# Mutating a minibinder against an Emticicia LytTR family regulator

The target was a LytTR family transcriptional regulator from Emticicia, possibly a single domain of it.

Target sequence: MKLIANIPLEQILFLQADINYTQIFLSCGRTLLSGFTLKKYEDFFEQENFLRVHRSYLINRNHIHHYDSSSSNIYLSDGTVIGVSRRRRDMIQSMVA

Starting binder: DNEDSFIAVQIFTAEEPKLEKFIRKAFKMLKKYDVESIFDLDKRRPNEVILFIAYPDLDELIEIADKVKELFEKVEAQ

Predicted starting complex, target first:
């Protein structure tokens, strides 16, 4: 994981699993595509302020603007909206409320 | 410490749809060679992508980068 280690954590908004690769969305609007799985990134960022909110989404908690519990949607600082999976809603409510 | 060599490969395409096909094939090739890779996309420049690759031996990394460029040419020519 040497390439991603050179990216300042504050620049990473969230990661999204795709069938073929992992998308990494940066605060500047750039997108990185990685051949590593979302789980590998989740393990790599285990000690950092990231949350697995969905089987397809790993979010940098520092970029969460707010959580709307009625819709189970997380709003990021750049306006991105990410839905929390049903299985994870109780955990996320307790961590972001 | 970090013992890998790093190369950035700049790729320009006239045809955006072929870029996705190239990226998918490139990840398969680079995984086969055990080369760490990240594509850097800028939505302001949709016909351009930068491929970052890392590998312990620089001479081998340069050869692999050349194979990636050949793959791109093949995909563009189809």
């Amino acid at each position: 994981m040497k390439l991603i280690a050179n990216i300042p954590l504050e620049q990473i908004l969230f990661l999204q699993a795709d069938i073929n690769y992992t998308q990494i969305f940066l605060s500047c609007g750039r997108t990185l595509l990685s051949g590593f799985t979302l789980k590998k990134y989740e393990d790599f960022f285990e000690q950092e302020n990231f949350l697995r909110v969905h089987r397809s989404y790993l979010i940098n908690r520092n970029h969460i603007h707010h959580y709307d519990s009625s819709s189970s949607n997380i709003y990021l600082s750049d306006g991105t909206v990410i839905g929390v999976s049903r299985r994870r809603r109780d955990m996320i409510q307790s961590m972001v409320a | 410490d970090n013992e890998d060599s790093f190369i950035a490969v700049q790729i320009f395409t006239a045809e955006e749809p072929k870029l996705e096909k190239f990226i998918r094939k490139a990840f398969k090739m680079l995984k086969k060679y055990d080369v760490e890779s990240i594509f850097d996309l800028d939505k302001r420049r949709p016909n351009e992508v930068i491929l970052f690759i890392a590998y312990p031996d620089l001479d081998e990394l340069i050869e692999i980068a050349d194979k990636v460029k050949e793959l791109f040419e093949k995909v563009e020519a189809q």

All structures and binding outcomes here were computed, and none was measured.

## Step 1: E3A + F39W

The binder's Glu3, in a loop, only grazed target Lys2. Phe39, on the binder's second strand, shared a backbone hydrogen bond with target Leu33 and also leaned against it. Predicted binding was greatly reduced relative to the starting design, which remained the running best.

Trp39 kept both interactions, while Ala3 had no steady contact. The larger ring may have fitted awkwardly, but the contacts did not explain so large a drop.

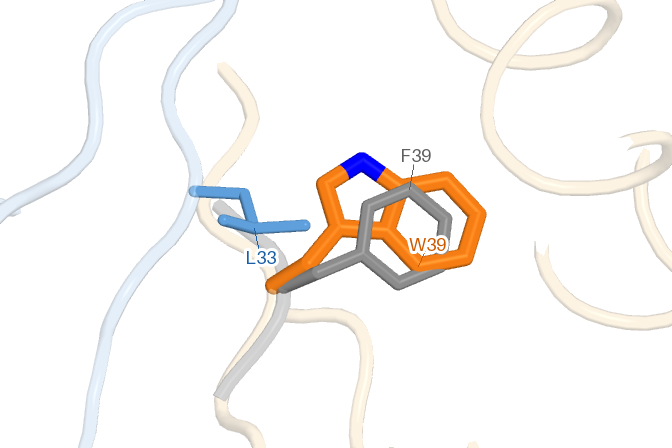
F39W beside target Leu33, with the old side chain in gray, the new one in orange and target residues in blue. Only one of the repeated predictions is pictured each time, with dashes for its possible hydrogen bonds; only those that persist from model to model count as bonds in the text.

## Step 2: E15D + L41I

Binder Glu15 lay in a loop without steady target contact. Leu41, on the second strand, made a backbone hydrogen bond to target Thr31 and touched Leu33. Predicted binding was essentially unchanged, and neither mutation was kept.

Ile41 preserved both contacts, Asp15 stayed off the target, and binder Asp42 now met target Arg30. Both swaps conserved side-chain chemistry, which probably made them easy to accommodate.

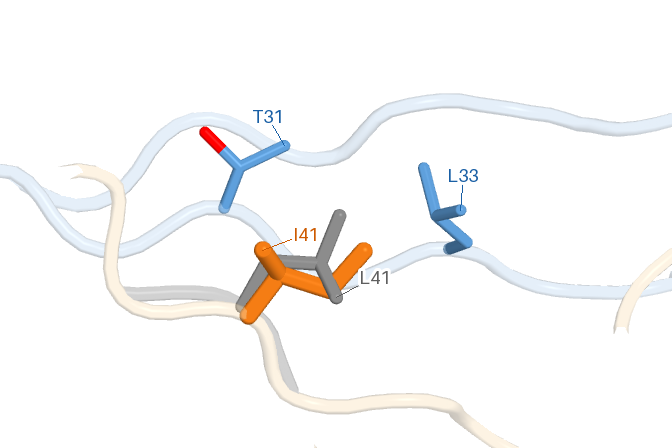
L41I with target Thr31 and Leu33.

## Step 3: F27Y + D42N

Phe27, on the binder's first helix, rested against target Tyr21, Leu33, Ser34 and Gly35, while loop residue Asp42 had no steady partner. By the model, this variant was far less likely to bind, and it was dropped.

Tyr27 still touched Tyr21 and Gly35 and hydrogen-bonded to the Gly35 backbone, but it left Leu33 and Ser34. Asn42 contacted target Arg30. A polar ring may have suited this partly hydrophobic patch poorly, though removing a negative charge near Arg30 could also have mattered.

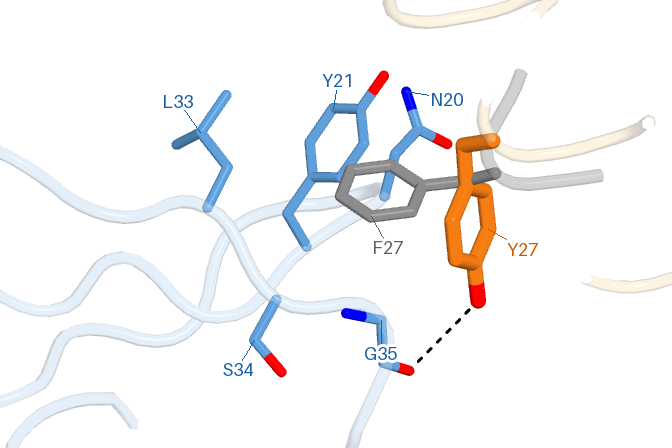
F27Y among target Asn20, Tyr21, Leu33, Ser34 and Gly35.

## Step 4: L41V + V75I

Binder Leu41, the partner of target Thr31 and Leu33, was shortened, and Val75, off the interface on the second helix, was enlarged. The result was about as good a predicted binder as the running best and did not replace it.

Val41 held the same contacts as leucine, and Ile75 made no steady ones. As in step 2, the backbone bond seemed indifferent to the exact side chain.

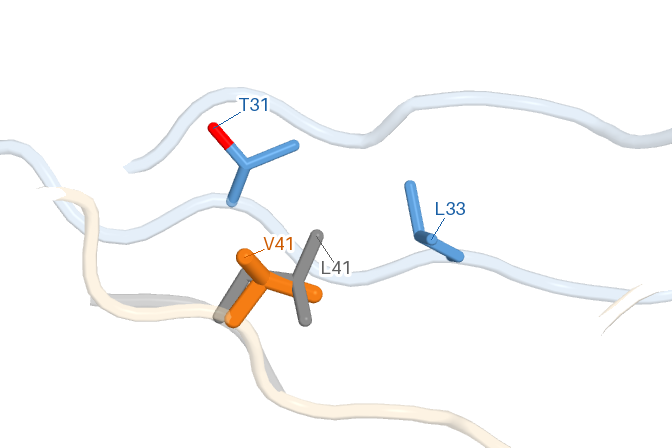
L41V next to target Thr31 and Leu33.

## Step 5: I23K + F27L

Both positions sat on the binder's first helix, where Ile23 touched target Leu33 and Phe27 spanned Tyr21 and Leu33 through Gly35. Predicted binding hardly moved, so the starting design stayed.

Lys23 only brushed Leu33, and Leu27 retained Tyr21 and Leu33. Binder Leu41 lost its Leu33 contact, but Arg24 gained a salt bridge to target Asp18 and Ser37 a backbone bond to target Gly35. These changes may have balanced out, and an aromatic ring at 27 appeared dispensable.

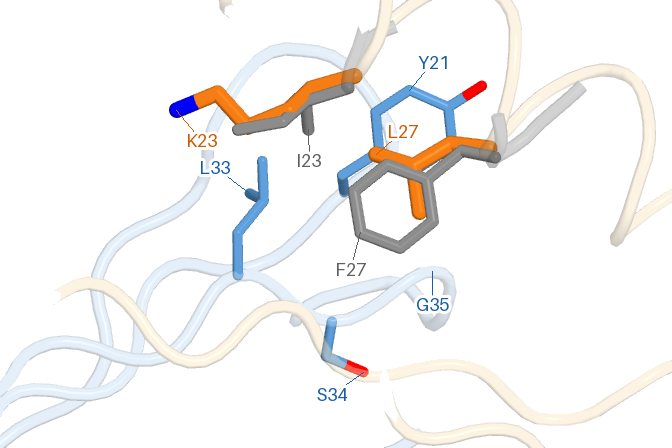
F27L and I23K facing target Tyr21, Leu33, Ser34 and Gly35.

## Step 6: F27H + K43V

Histidine replaced the binder's Phe27 over the target's Tyr21 and Leu33 patch, and valine replaced Lys43, a loop residue that skimmed target Gly29. The pair gave a poorer predicted binder and was discarded.

His27 hydrogen-bonded to the backbone of target Asn20 and touched Tyr21 and Gly35, while Val43 remained marginal. Both His27 and binder Ile23 were out of contact with Leu33. As with tyrosine, a polar ring coincided with a worse prediction despite a new hydrogen bond.

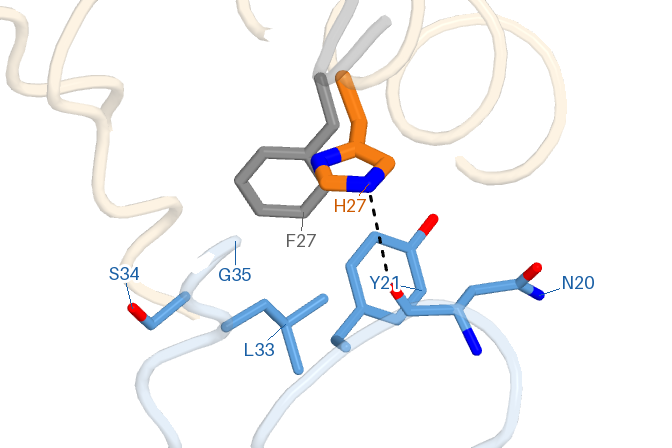
F27H with target Asn20, Tyr21, Leu33, Ser34 and Gly35.

## Step 7: E20I + A54F

Glu20, on the binder's first helix, hydrogen-bonded to target Tyr21, and Ala54, on the third strand, sat against target Leu3. Predicted binding was reduced, and the running best stood.

Ile20 could not make that hydrogen bond and had no steady contact. Phe54 reached target Lys2 as well as Leu3, but binder Glu36 and Phe52 both lost their hold on Leu3. The added ring may have crowded out these neighbors, possibly compounding the loss at position 20.

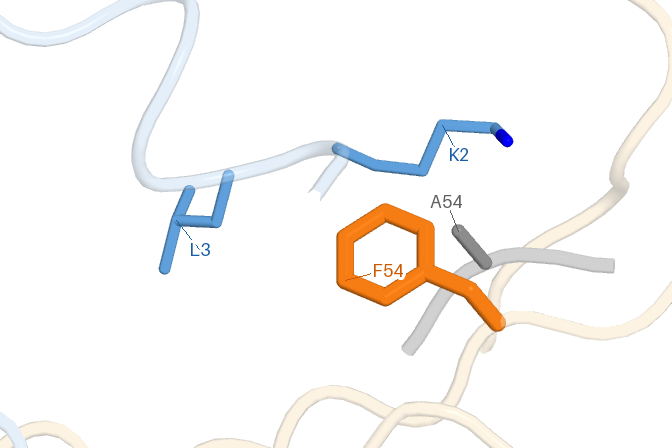
A54F beside target Lys2 and Leu3.

## Step 8: F27L + F39I

Binder Phe27 and Phe39 both touched target Leu33, from the helix and the strand respectively. With both replaced, the design was about equally likely to bind by the model, and it was not adopted.

Leu27 contacted target Tyr21, Ser34 and Gly35, and Ile39 kept only the backbone bond to Leu33. Binder Ile23 also left Leu33. New contacts may have compensated, including a salt bridge from binder Asp34 to target Lys40 and a hydrogen bond from binder Glu36 to the target's Ile4 backbone.

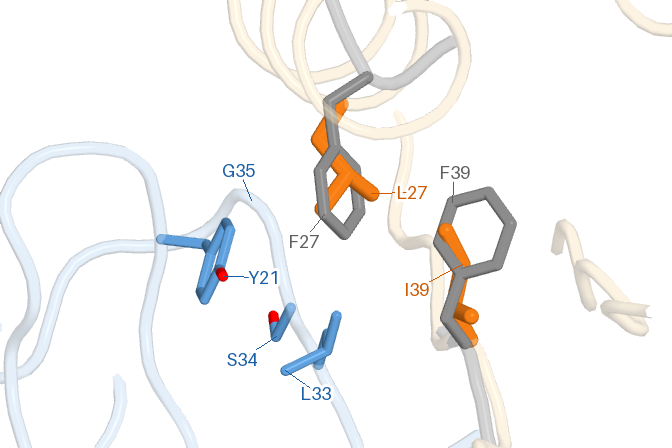
F27L and F39I around target Tyr21, Leu33, Ser34 and Gly35.

## Step 9: F39A + F52V

These mutations shrank the binder's Phe39, paired with target Leu33, and Phe52, which met target Leu3 from the third strand. The variant was a much poorer predicted binder and was set aside.

Ala39 retained only its backbone bond, and Val52 still touched Leu3. Despite some new hydrogen bonds elsewhere, binder Leu41 lost its backbone bond to target Thr31, and Ile23 lost Leu33. Removing so much bulk may have loosened the sheet that paired with the target.

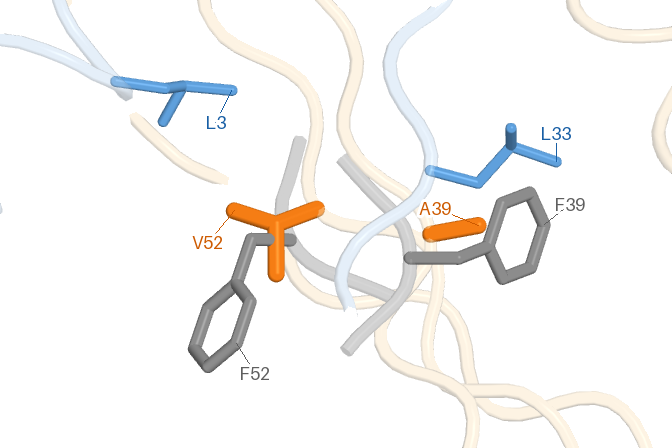
F39A and F52V with target Leu3 and Leu33.

## Step 10: F27V + I64L

Valine replaced binder Phe27, which covered target Tyr21, Leu33, Ser34 and Gly35. Leucine replaced Ile64, a second-helix residue with no steady target contact. Predicted binding was improved, and this became the running best.

Val27 touched only Tyr21, and Leu64 stayed off the interface. Binder Lys31 gained a hydrogen bond to the target's Asn20 backbone, and Ile7 settled against target Lys2 and Leu3, while Asp4 no longer lay against Lys2 and Ile23 left Leu33. A smaller nonpolar residue may have let the helix seat better, although Leu64 could have contributed through the fold.

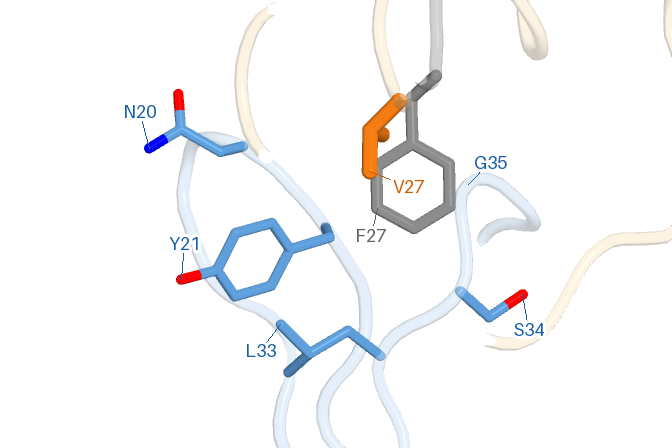
F27V near target Asn20, Tyr21, Leu33, Ser34 and Gly35.

## Step 11: I50L + F52W

On the binder's third strand, Ile50 had no steady target contact and Phe52 touched target Leu3. The model rated this variant less likely to bind, leaving the step 10 design in place.

Trp52 still met Leu3, and Leu50 gained nothing. Binder Ile7 lost target Lys2 and Leu3, with Phe6 taking over both and Asp4 returning to Lys2. The larger ring may have nudged the binder's N-terminal segment out of position.

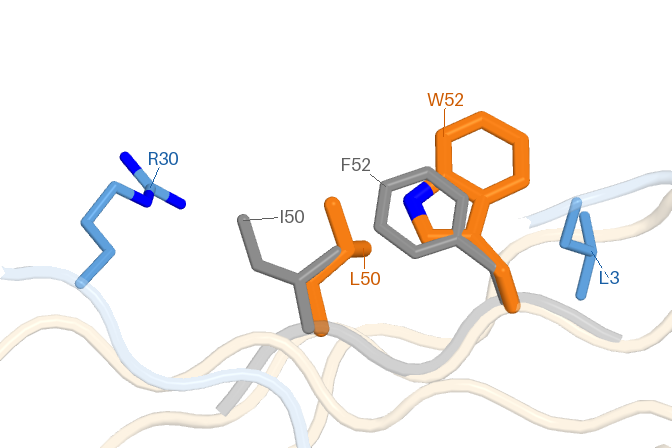
F52W and I50L with target Leu3 and Arg30.

## Step 12: D40A + L41R

Binder Asp40 formed a salt bridge with target Arg30 and lay against Leu32. Its strand neighbor Leu41 bonded to the target's Thr31 backbone and touched Leu33. This pair made a better predicted binder and was carried forward.

Ala40 only skimmed Thr31 and Leu32, and Arg41 kept just the backbone bond. On the binder's helix, Val27 reached target Leu33, while Lys31 met Tyr21 and exchanged its packing against Gly35 for a hydrogen bond to that residue's backbone. The salt bridge was apparently expendable, and the gain may have come from a better-placed helix.

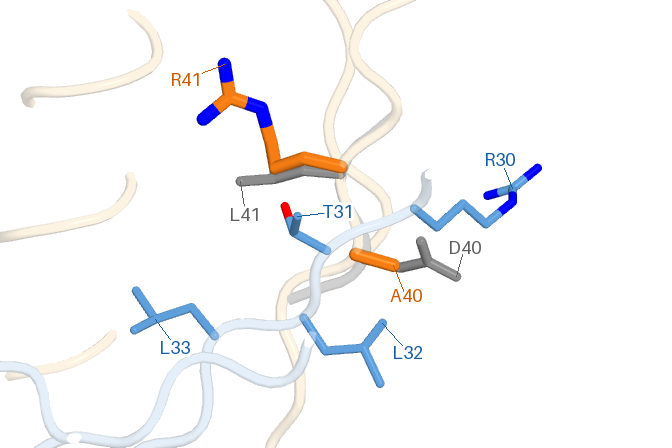
L41R and D40A alongside target Arg30, Thr31, Leu32 and Leu33.

## Step 13: S37Q + I53W

Ser37, on the binder's second strand, lightly touched target Leu3, Leu33, Ser34 and Gly35. Ile53, on the third, grazed Leu3. Predicted binding was sharply reduced, so the step 12 design remained the running best.

Gln37 pressed against Gly35, and Trp53 hardly reached Leu3. Although some contacts appeared elsewhere, binder Val27 lost target Tyr21 and Leu33, and Lys31 lost its bond to Asn20. Extra bulk at either position may have shifted the helix.

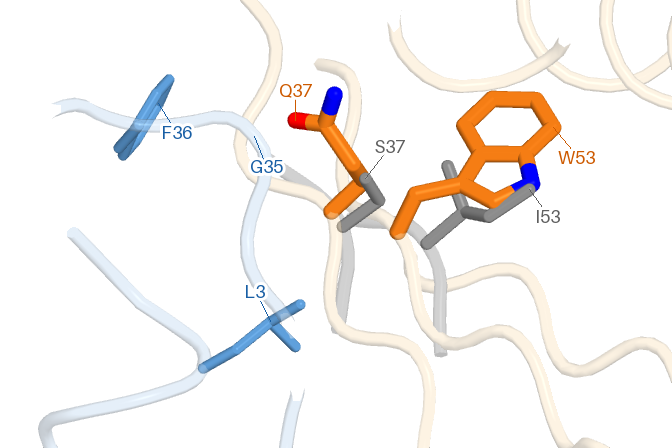
S37Q and I53W near target Leu3, Gly35 and Phe36.

## Step 14: R24Y + K25A + I38M

On the binder's first helix, Arg24 had a salt bridge to target Asp18 and Lys25 had no steady partner. Strand residue Ile38 touched target Leu3 and Leu32. The triple mutant was more likely to bind, by the model, and became the running best.

Tyr24 hydrogen-bonded to target Asp18 and Gln23 and lay against Asp18, Tyr21 and Leu33. Met38 added target Ile4 and Ile7 to its earlier contacts, while Ala25 stayed clear. Tyrosine plausibly suited a mixed polar and nonpolar surface, and flexible methionine a hydrophobic one, but their contributions could not be separated.

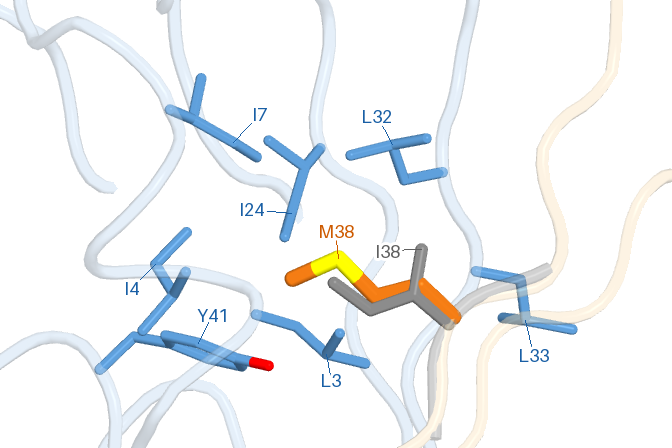
I38M among target Leu3, Ile4, Ile7, Ile24, Leu32, Leu33 and Tyr41.

## Step 15: S5R + F39V

The binder's loop residue Ser5 touched target Lys2, and Phe39 by now contributed only its backbone bond to target Leu33. Predicted binding was reduced, and neither mutation was retained.

Arg5 and Val39 kept those contacts, but binder Glu36 lost its bond to the target's Ile4 backbone and Met38 lost target Ile7. Arginine may have been unfavorable beside the positively charged Lys2, or valine too small to support the strand.

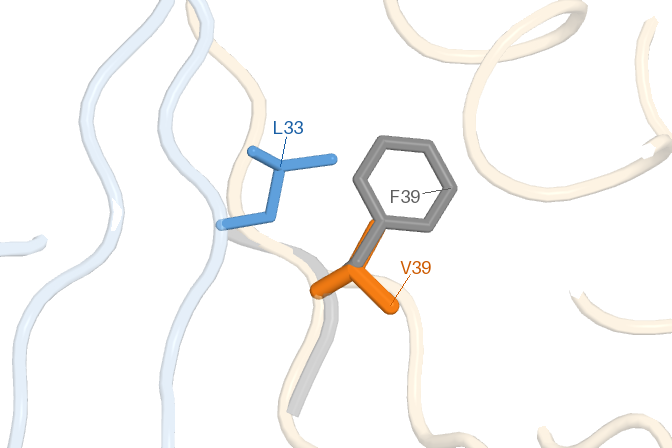
F39V beside target Leu33.

## Step 16: I7Q + E36I

Ile7, on the binder's first strand, touched target Lys2 and Leu3. Loop residue Glu36 contacted target Met1, Lys2, Leu3 and Phe36 and hydrogen-bonded to the backbone of Lys2, Leu3 and Ile4. The outcome was a far poorer predicted binder, which was rejected.

The complex could not be modelled reliably, so no new contacts could be assigned. Isoleucine lacks the carboxylate that can accept backbone hydrogen bonds, and glutamine is less suited to a leucine surface. Either mutation could have undone the hold on the target's N-terminus.

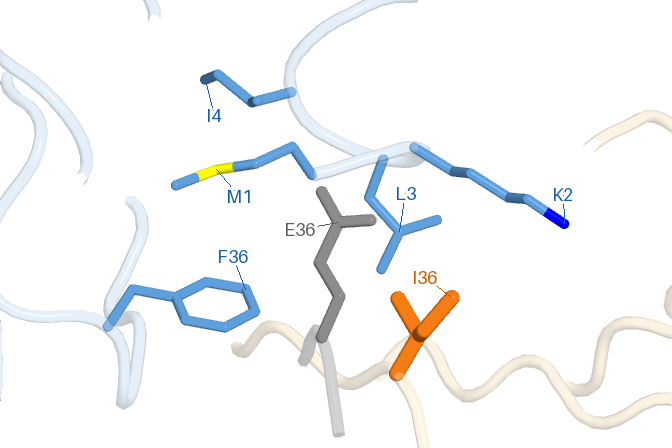
E36I with target Met1, Lys2, Leu3, Ile4 and Phe36.

## The final design and what the target wants

The best design came from step 14 and carried R24Y + K25A + F27V + I38M + D40A + L41R + I64L. It was a far better predicted binder than the start, with a confidently modelled interface.

Final binder: DNEDSFIAVQIFTAEEPKLEKFIYAAVKMLKKYDVESMFARDKRRPNEVILFIAYPDLDELIELADKVKELFEKVEAQ

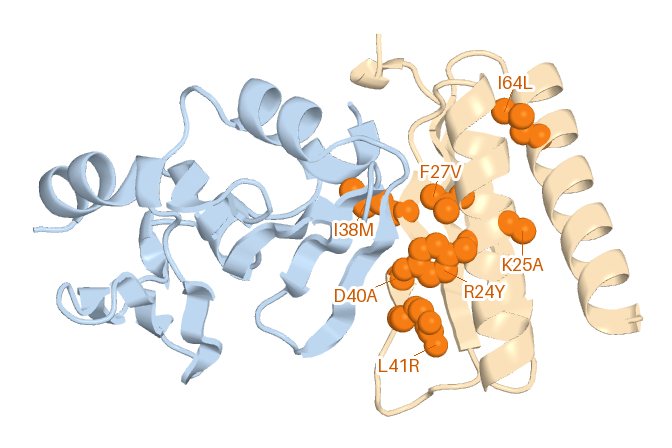
The final complex, with the target in pale blue, the binder in pale orange and the side chains that differ from the start as orange spheres.

Because mutations always came in groups, single-position preferences remain inferences. At the target's N-terminus, the predictions favored binder Glu36 bonding to the backbone, with Ile7, Met38, Phe52 and a small Ala54 forming a nonpolar surround for target Leu3.

Along the target's strand, they favored backbone pairing from binder positions 39 and 41 to Leu33 and Thr31. Position 41 accepted varied side chains, whereas 39 fared best with phenylalanine or isoleucine. The salt bridge to target Arg30 was not required.

Around target Tyr21 and Leu33, the favored binder helix offered Tyr24 for both packing and hydrogen bonds, a small nonpolar Val27, and Lys31 reaching the target's Asn20 and Gly35 backbone.

The predictions argued against polar rings at binder position 27, added bulk at 37, 53 or 54, tryptophan or much smaller residues at 39 and 52, arginine at 5, and giving up Ile7 and Glu36 together.